The starting design was a nanobody modelled against a DUF2442 domain-containing protein from Bacteroidia, with all three CDRs at the interface. All structures and binding effects described here were computed, not measured.

Target sequence: MWIEVTNASYLDGYRILVRFNDGASRVCDFSELVKRYPVFRPLADLSLFRRFRVTDTLEWEDGRIDIAPEYLYENGVPA

Starting design: QLQLVETGGGLVKPGGSLRLSCVVSGFPIVFYPMAWVRQAPGKELEWVSSIIGPEGRTYYEDSVKGRFTISTDNAKNTLYLQMSSLKPEDTAVYYCARQRRIGGRFIYWGQGTQVTVSS

Predicted structure:
């Protein structure tokens, strides 16, 4: 069975509280991703970072930047 | 520039083994589900296996469980499929693909590598 993001809320810095279709929540910190990976580098701009959108995962820039919901689920801190 | 390049296909006898590789450039594979998909002559594409995340959670189509192993080397940004106990039914072009999510559509594809299992 697959995992999808159902809701997300900005916390502070590069942290987003993410809720999944199984009812779980994770605090996901993107600071290292933004620093280390060119695909995420545009998100260093916090105004752009805060303009995320929830589809079946987190997206930015009308889907041009995304990340697997499974990555968020496994690598976020349970909340 | 996104590129997925499969290698390692070839001709092998039934019961034999092959290891497929897919070198990926343009995105870090650790953040996305990566998959092997195959197409036998005259057949539709068939999902084979997927892997996601740094812990490497894996998923397999029933007919390959216990015989195929999907893995990654994240430092080389490379996806692998170790195939053993090969059967003539495994004959296909094998494609490396990026999935949007497990159970979801495939977004980017490689060119494929031919695997032929024959006496």

With each chain numbered sequentially, binder Phe31 in CDR1 sat in a hydrophobic pocket formed by target Leu33, Tyr37, Phe40, Ile67 and Tyr71. CDR2 lay along the target helix carrying Glu70 and Glu74, and three CDR3 arginines paired with acidic target loops.

## Design 1: Y32M

Binder Tyr32 rested against target Asp66 and Ile67, hydrogen-bonding to the Asp66 backbone. With Y32M, predicted binding weakened. Methionine only grazed the target, and binder Phe31 lost contact with target Ile67. The missing ring and hydroxyl probably accounted for the decline.

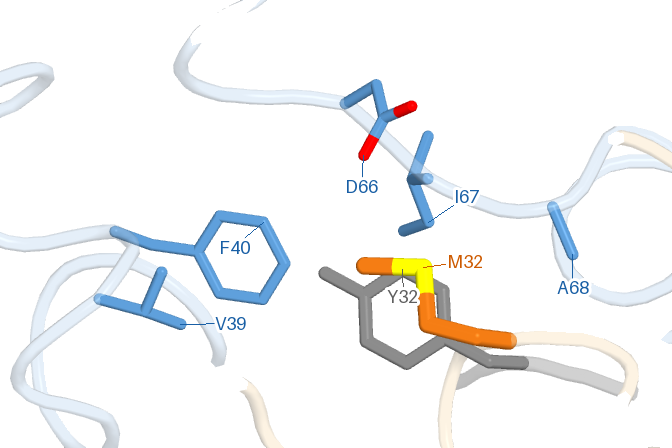
Y32M is shown with the old side chain gray, the new one orange, and target residues including Asp66 and Ile67 blue. Each close-up shows one of several predicted models, with close polar atoms joined by dashes; the discussion ignores those that don't recur across predictions.

## Design 2: P28I+P54M+E55T+R101Y

Binder Pro28 touched target Tyr37 and Val39, Pro54 touched target Tyr71 and Asn75, Glu55 lay near target Glu74, and Arg101 formed salt bridges with target Glu4 and Asp56. Swapping all four loosened the modelled grip. No reliable pose emerged to explain why.

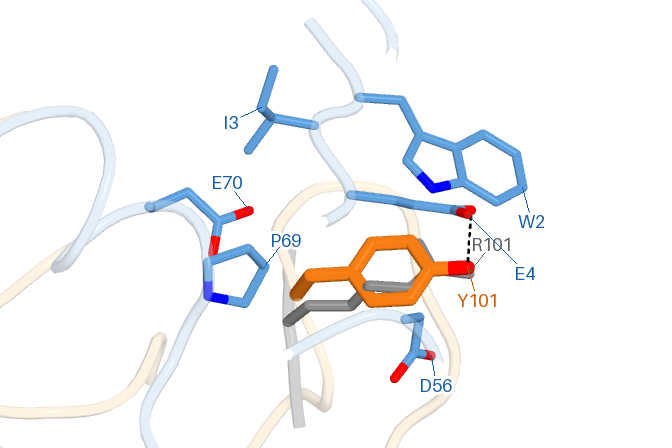
R101Y is shown with target Glu4, Asp56 and Pro69.

## Design 3: R98M

Binder Arg98 formed a salt bridge with target Asp66. The R98M variant was predicted to bind less tightly than the working design. Its placement was uncertain, but neutral methionine cannot form that bridge, a likely cause.

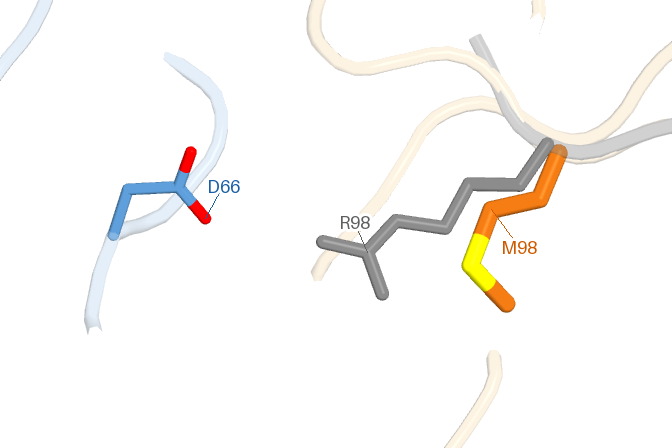
R98M is shown with target Asp66.

## Design 4: R101W

Besides its two salt bridges, binder Arg101 contacted target Pro69. The computed interaction lost strength with R101W. The complex could not be modelled with confidence, though a bulky, neutral ring presumably suited the acidic patch poorly.

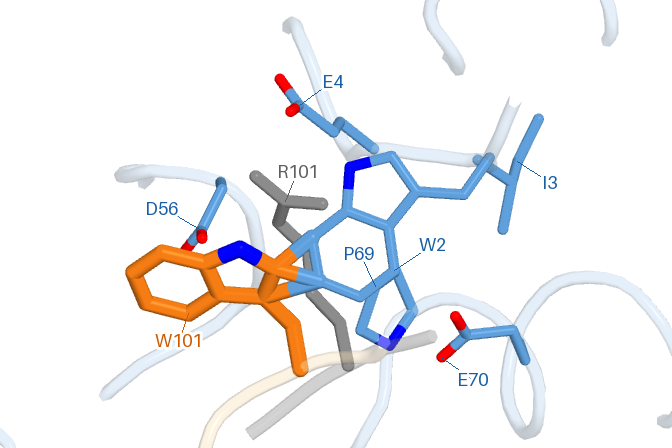
R101W is shown with target Glu4, Asp56 and Pro69.

## Design 5: F31I+P33I+E55R+I107L

Binder Phe31 filled the pocket, Pro33 touched target Ala68, Glu55 neighboured target Glu74, and Ile107 had no lasting contact. With these swaps, predicted binding improved, and this became the working design.

Binder Ile31 lost target Ile67 and a backbone hydrogen bond to target Ala68, which binder Ile33 still touched. Binder Arg55 and Leu107 only brushed target Glu74 and Asp66, respectively. Relieving charge repulsion at position 55 may have helped, but no swap was isolated.

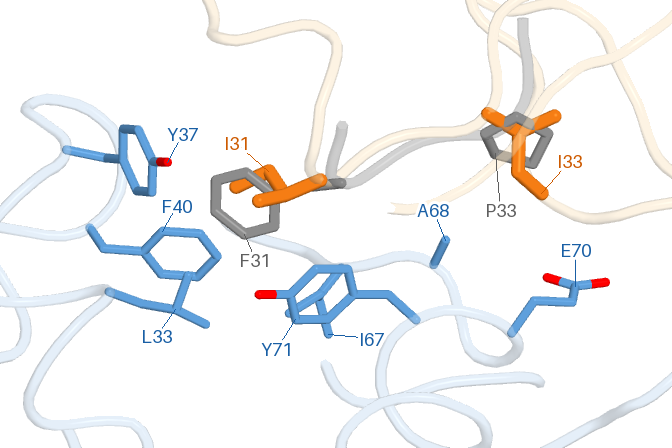
F31I+P33I is shown with target Tyr37, Phe40, Ala68 and Tyr71.

## Design 6: I52F

Binder Ile52 now only skimmed target Ala68, Glu70, Tyr71 and Glu74. Adding I52F greatly improved the modelled grip, and the swap was kept. The ring lay against target Glu70, Tyr71 and Glu74, and binder Ile33 also reached Glu70. Fuller coverage of the helix apparently outweighed the packing lost at binder Ile31 and Pro54.

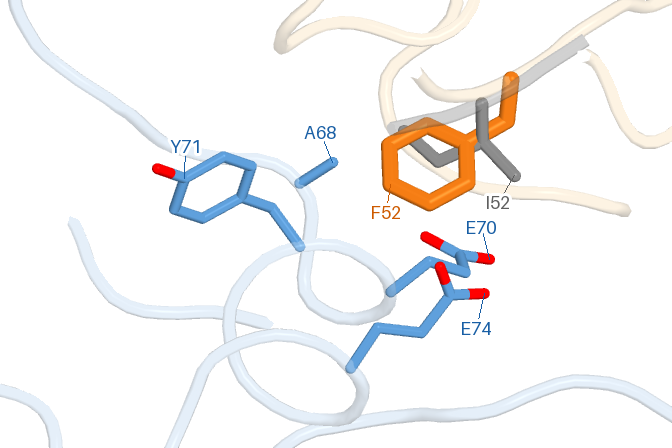
I52F is shown with target Glu70, Tyr71 and Glu74.

## Design 7: V30I+F52T

Binder Val30 grazed target Tyr37, while Phe52 covered the helix. The V30I+F52T variant was predicted to bind more tightly and became the working design.

The pose shifted, and binder Thr52 hydrogen-bonded to target Glu70. Binder Ile31 gained the backbone bond to target Ala68, binder Ile33 and Ser50 met target Trp2, and position 30 stayed peripheral. The polar contact and new seating plausibly more than repaid the lost ring.

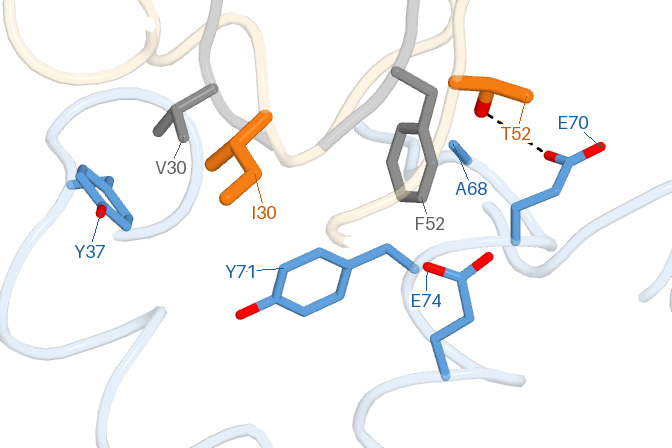
V30I+F52T is shown with target Tyr37, Glu70 and Tyr71.

## Design 8: R101W

In the new pose, binder Arg101 lay against target Trp2 and paired with target Glu4. The computed interaction lost much of its strength with R101W. Tryptophan touched target Asp56 instead, and binder Thr52 lost its hydrogen bond, suggesting that arginine supported the pose as well as matching charge.

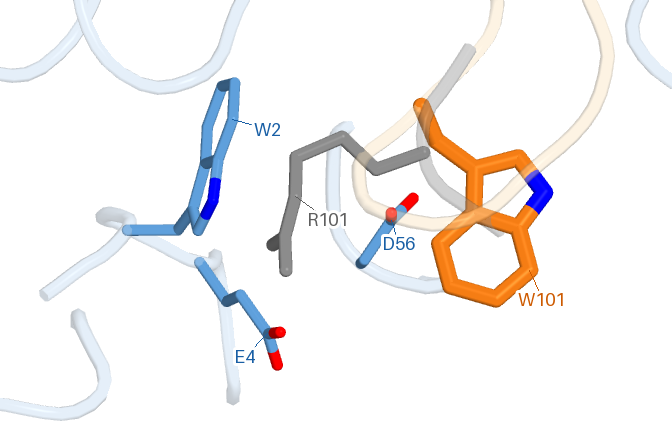
R101W is shown with target Trp2, Glu4 and Asp56.

## Design 9: I30T+Y32N+T52K+G53K

Binder Tyr32 contacted target Asp66 and Ile67, Thr52 bonded to target Glu70, and binder Ile30 and Gly53 skimmed the helix. With these swaps, predicted binding weakened sharply. There was no dependable pose, so crowding by the two lysines remained only a possibility.

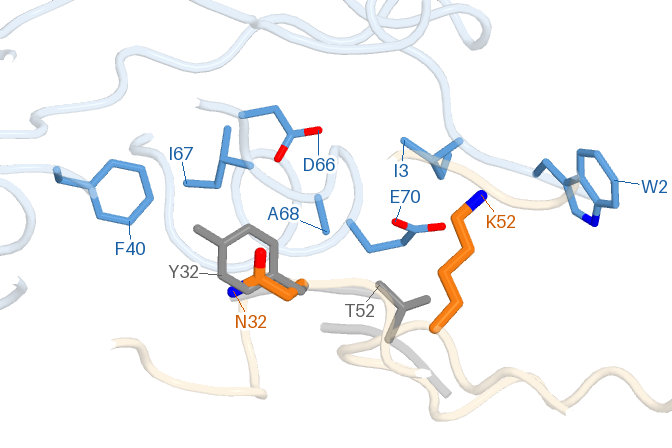
Y32N+T52K is shown with target Asp66, Ile67 and Glu70.

## Design 10: S50I

Binder Ser50 sat against target Trp2. Introducing S50I greatly loosened the modelled grip. Isoleucine made no stable contact, binder Ile33 left target Trp2, and binder Thr52 and Arg55 lost their hydrogen bonds to the helix. The branched side chain was probably too large for this seating.

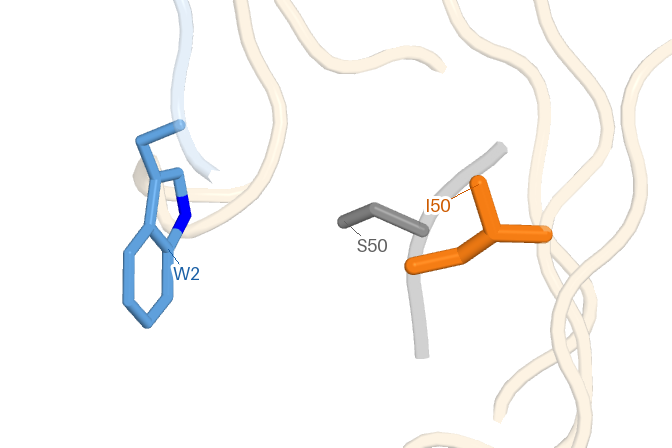
S50I is shown with target Trp2.

## Design 11: R55K+R101G

Binder Arg55 met target Glu74 through packing and a backbone hydrogen bond, while Arg101 engaged target Trp2 and Glu4. The variant was predicted to bind far less tightly. Binder Lys55 preserved the old contacts, whereas Gly101 lost both partners and Arg100 lost its bonds to target Thr55 and Asp56. R101G was the likelier cause, although it was not tested alone.

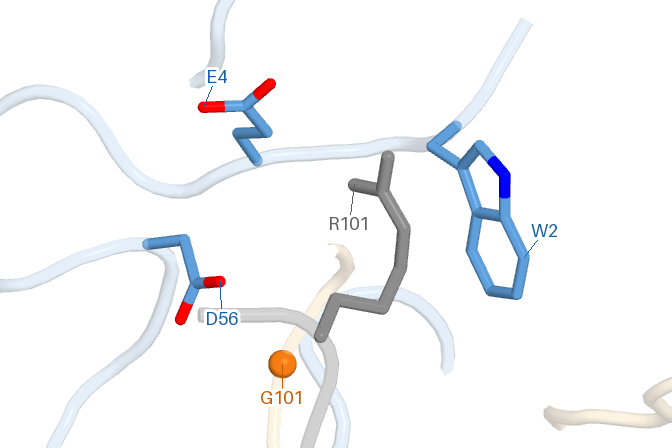
R101G is shown with target Trp2, Glu4 and Asp56.

## Design 12: P28R+I31T

Binder Pro28 touched target Tyr37, and Ile31 touched target Phe40 and Tyr71. The computed interaction became much weaker with P28R+I31T. Binder Arg28 retained its partner, and Thr31 kept the backbone bond but lost target Phe40. A small polar group probably fitted the pocket poorly, though losing proline's rigidity may also have mattered.

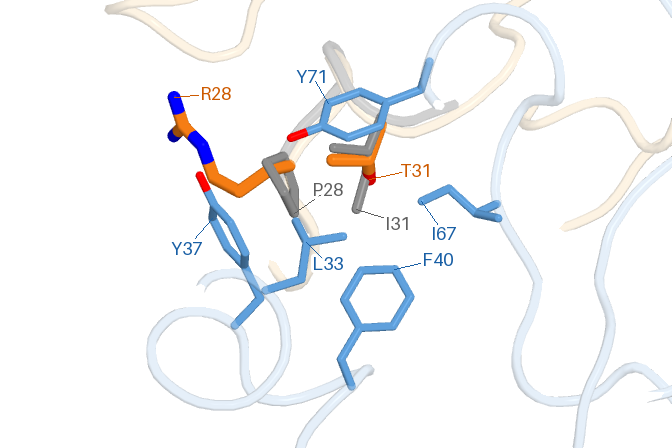
P28R+I31T is shown with target Tyr37, Phe40 and Tyr71.

## Design 13: I31F

Within the pocket, binder Ile31 reached only target Phe40 and Tyr71. With I31F, predicted binding improved, and the starting residue returned to the working design. The ring added target Leu33, Tyr37 and Ile67, and binder Pro28 regained target Val39. Better filling of the pocket was the likely reason.

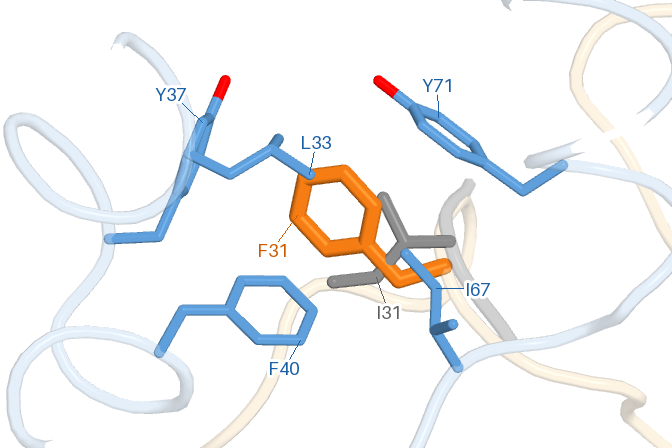
I31F is shown with target Leu33, Tyr37, Phe40, Ile67 and Tyr71.

## Design 14: R57I+R100K

Binder Arg57 touched target Ile3, while Arg100 hydrogen-bonded to target Thr55 and paired with target Asp56, Glu59 and Asp66. The two swaps loosened the modelled grip. Binder Ile57 met target Glu70 instead, and Lys100 kept only the bridges to target Glu59 and Asp66. Lysine's single amine probably could not replace arginine's broad guanidinium group, though either swap could have contributed.

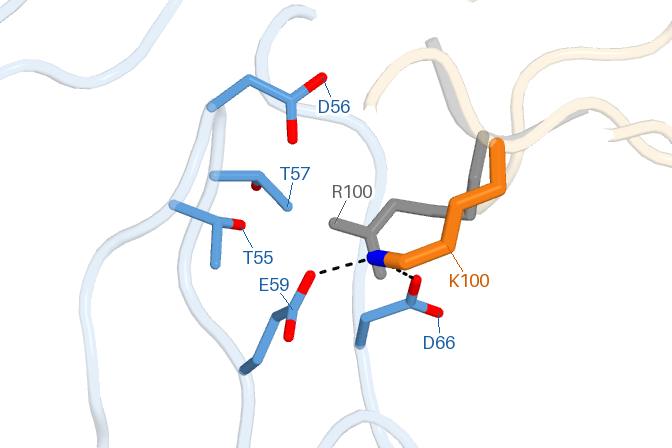
R100K is shown with target Thr55, Asp56, Glu59 and Asp66.

## Design 15: I30V

Binder Ile30 only brushed target Tyr71. The I30V variant was predicted to bind about as tightly, and isoleucine was retained. Valine made the same marginal contact, suggesting that the gain in design 7 came mainly from F52T.

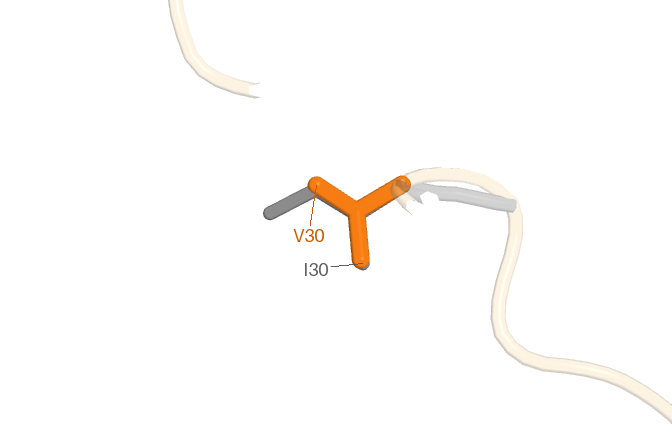
I30V is shown with no target residue close enough to draw.

## Design 16: Y32H+Y59R+R98S+I102L

Binder Tyr32 skirted the pocket, Tyr59 engaged target Met1 and Trp2, Arg98 paired with target Asp66, and Ile102 contacted target Thr55 and Asp56. The computed interaction lost considerable strength with these swaps.

Binder Arg59 and Ser98 had no lasting partners, His32 remained marginal, and Leu102 moved to target Trp2 and Glu70. Binder Ile33 and Ser50 lost target Trp2, so several disruptions probably combined.

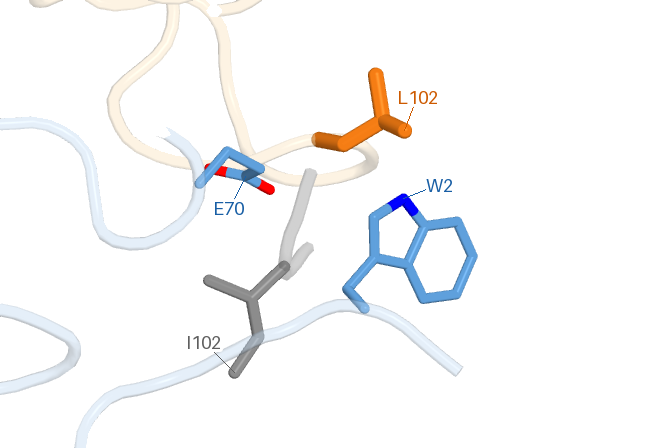
I102L is shown with target Trp2 and Glu70, with the old binder laid onto the new pose.

## Design 17: P54R+R98N+Q99F+R101W

Binder Pro54 rested on target Tyr71 and Glu74, Gln99 grazed target Trp2, and binder Arg98 and Arg101 paired with target Asp66 and Glu4, respectively. With these swaps, predicted binding fell steeply. No trustworthy pose resulted, but the decline was consistent with earlier replacements of either arginine.

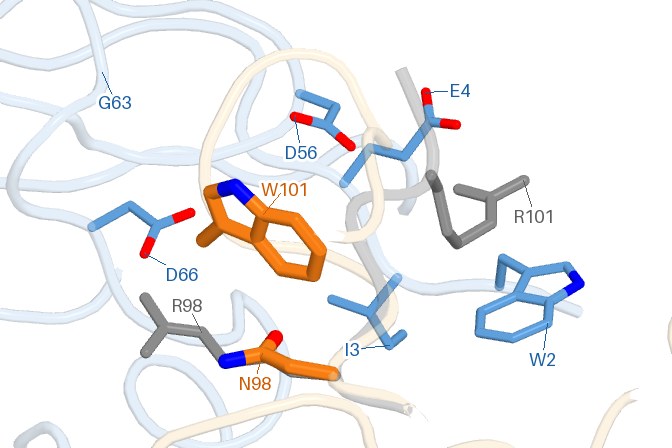
R98N+R101W is shown on the earlier design's pose, with target Trp2, Glu4 and Asp66.

## Design 18: T52R+G53R+P54Y+R55G

These four binder residues lined target Glu70, Tyr71 and Glu74. Replacing them greatly loosened the modelled grip. Binder Arg52 gained a salt bridge to target Glu74 and Tyr54 a hydrogen bond to target Asn75, but binder Arg53 and Gly55 had no stable partners. Packing lost on target Trp2 and Ile3 may have outweighed the new bonds.

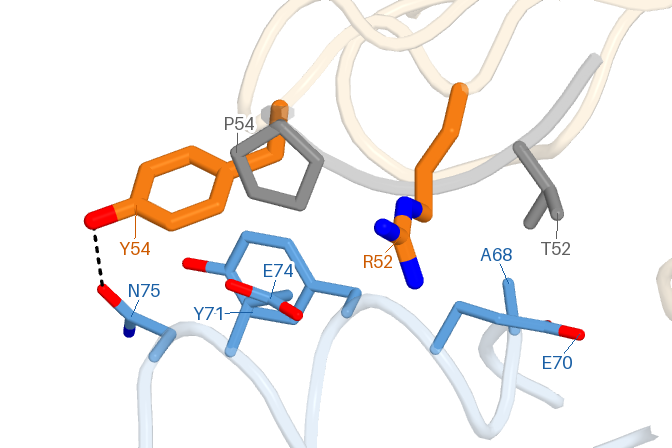
T52R+P54Y is shown with target Glu70, Tyr71, Glu74 and Asn75.

## The final design and the target's preferences

Design 13 ranked best, with far stronger predicted binding than the start and a confidently modelled interface. It differed from the start by V30I+P33I+I52T+E55R+I107L.

Final sequence: QLQLVETGGGLVKPGGSLRLSCVVSGFPIIFYIMAWVRQAPGKELEWVSSITGPRGRTYYEDSVKGRFTISTDNAKNTLYLQMSSLKPEDTAVYYCARQRRIGGRFLYWGQGTQVTVSS

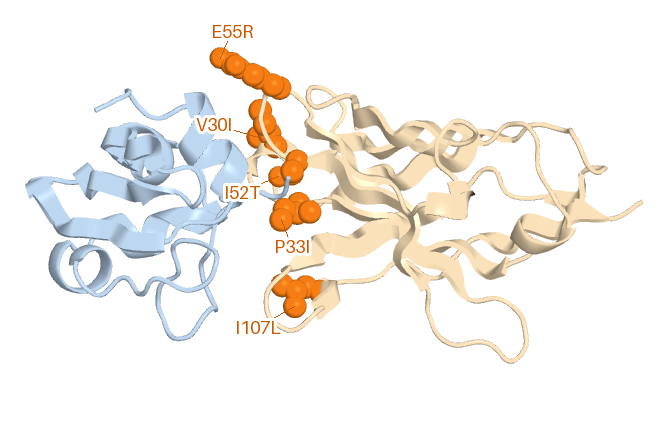
The final complex is shown with the target pale blue, the binder pale orange, and side chains that differ from the start as orange spheres.

The predictions favored an aromatic ring at binder position 31 for the hydrophobic pocket, and arginines at 98, 100 and 101 for the acidic loops. Along the target helix, they favored a hydrogen-bonding threonine at binder position 52, although phenylalanine also outperformed isoleucine, and possibly the removal of negative charge at 55. A small serine at 50 suited target Trp2, which binder Ile33 and Tyr59 also contacted, while position 30 accepted valine or isoleucine.

They disfavored neutral replacements for the CDR3 arginines, methionine in place of binder Tyr32, and added bulk at 50. With less certainty, because the swaps came in groups, they also disfavored a polar residue at 31 and long, positively charged side chains at 52 and 53.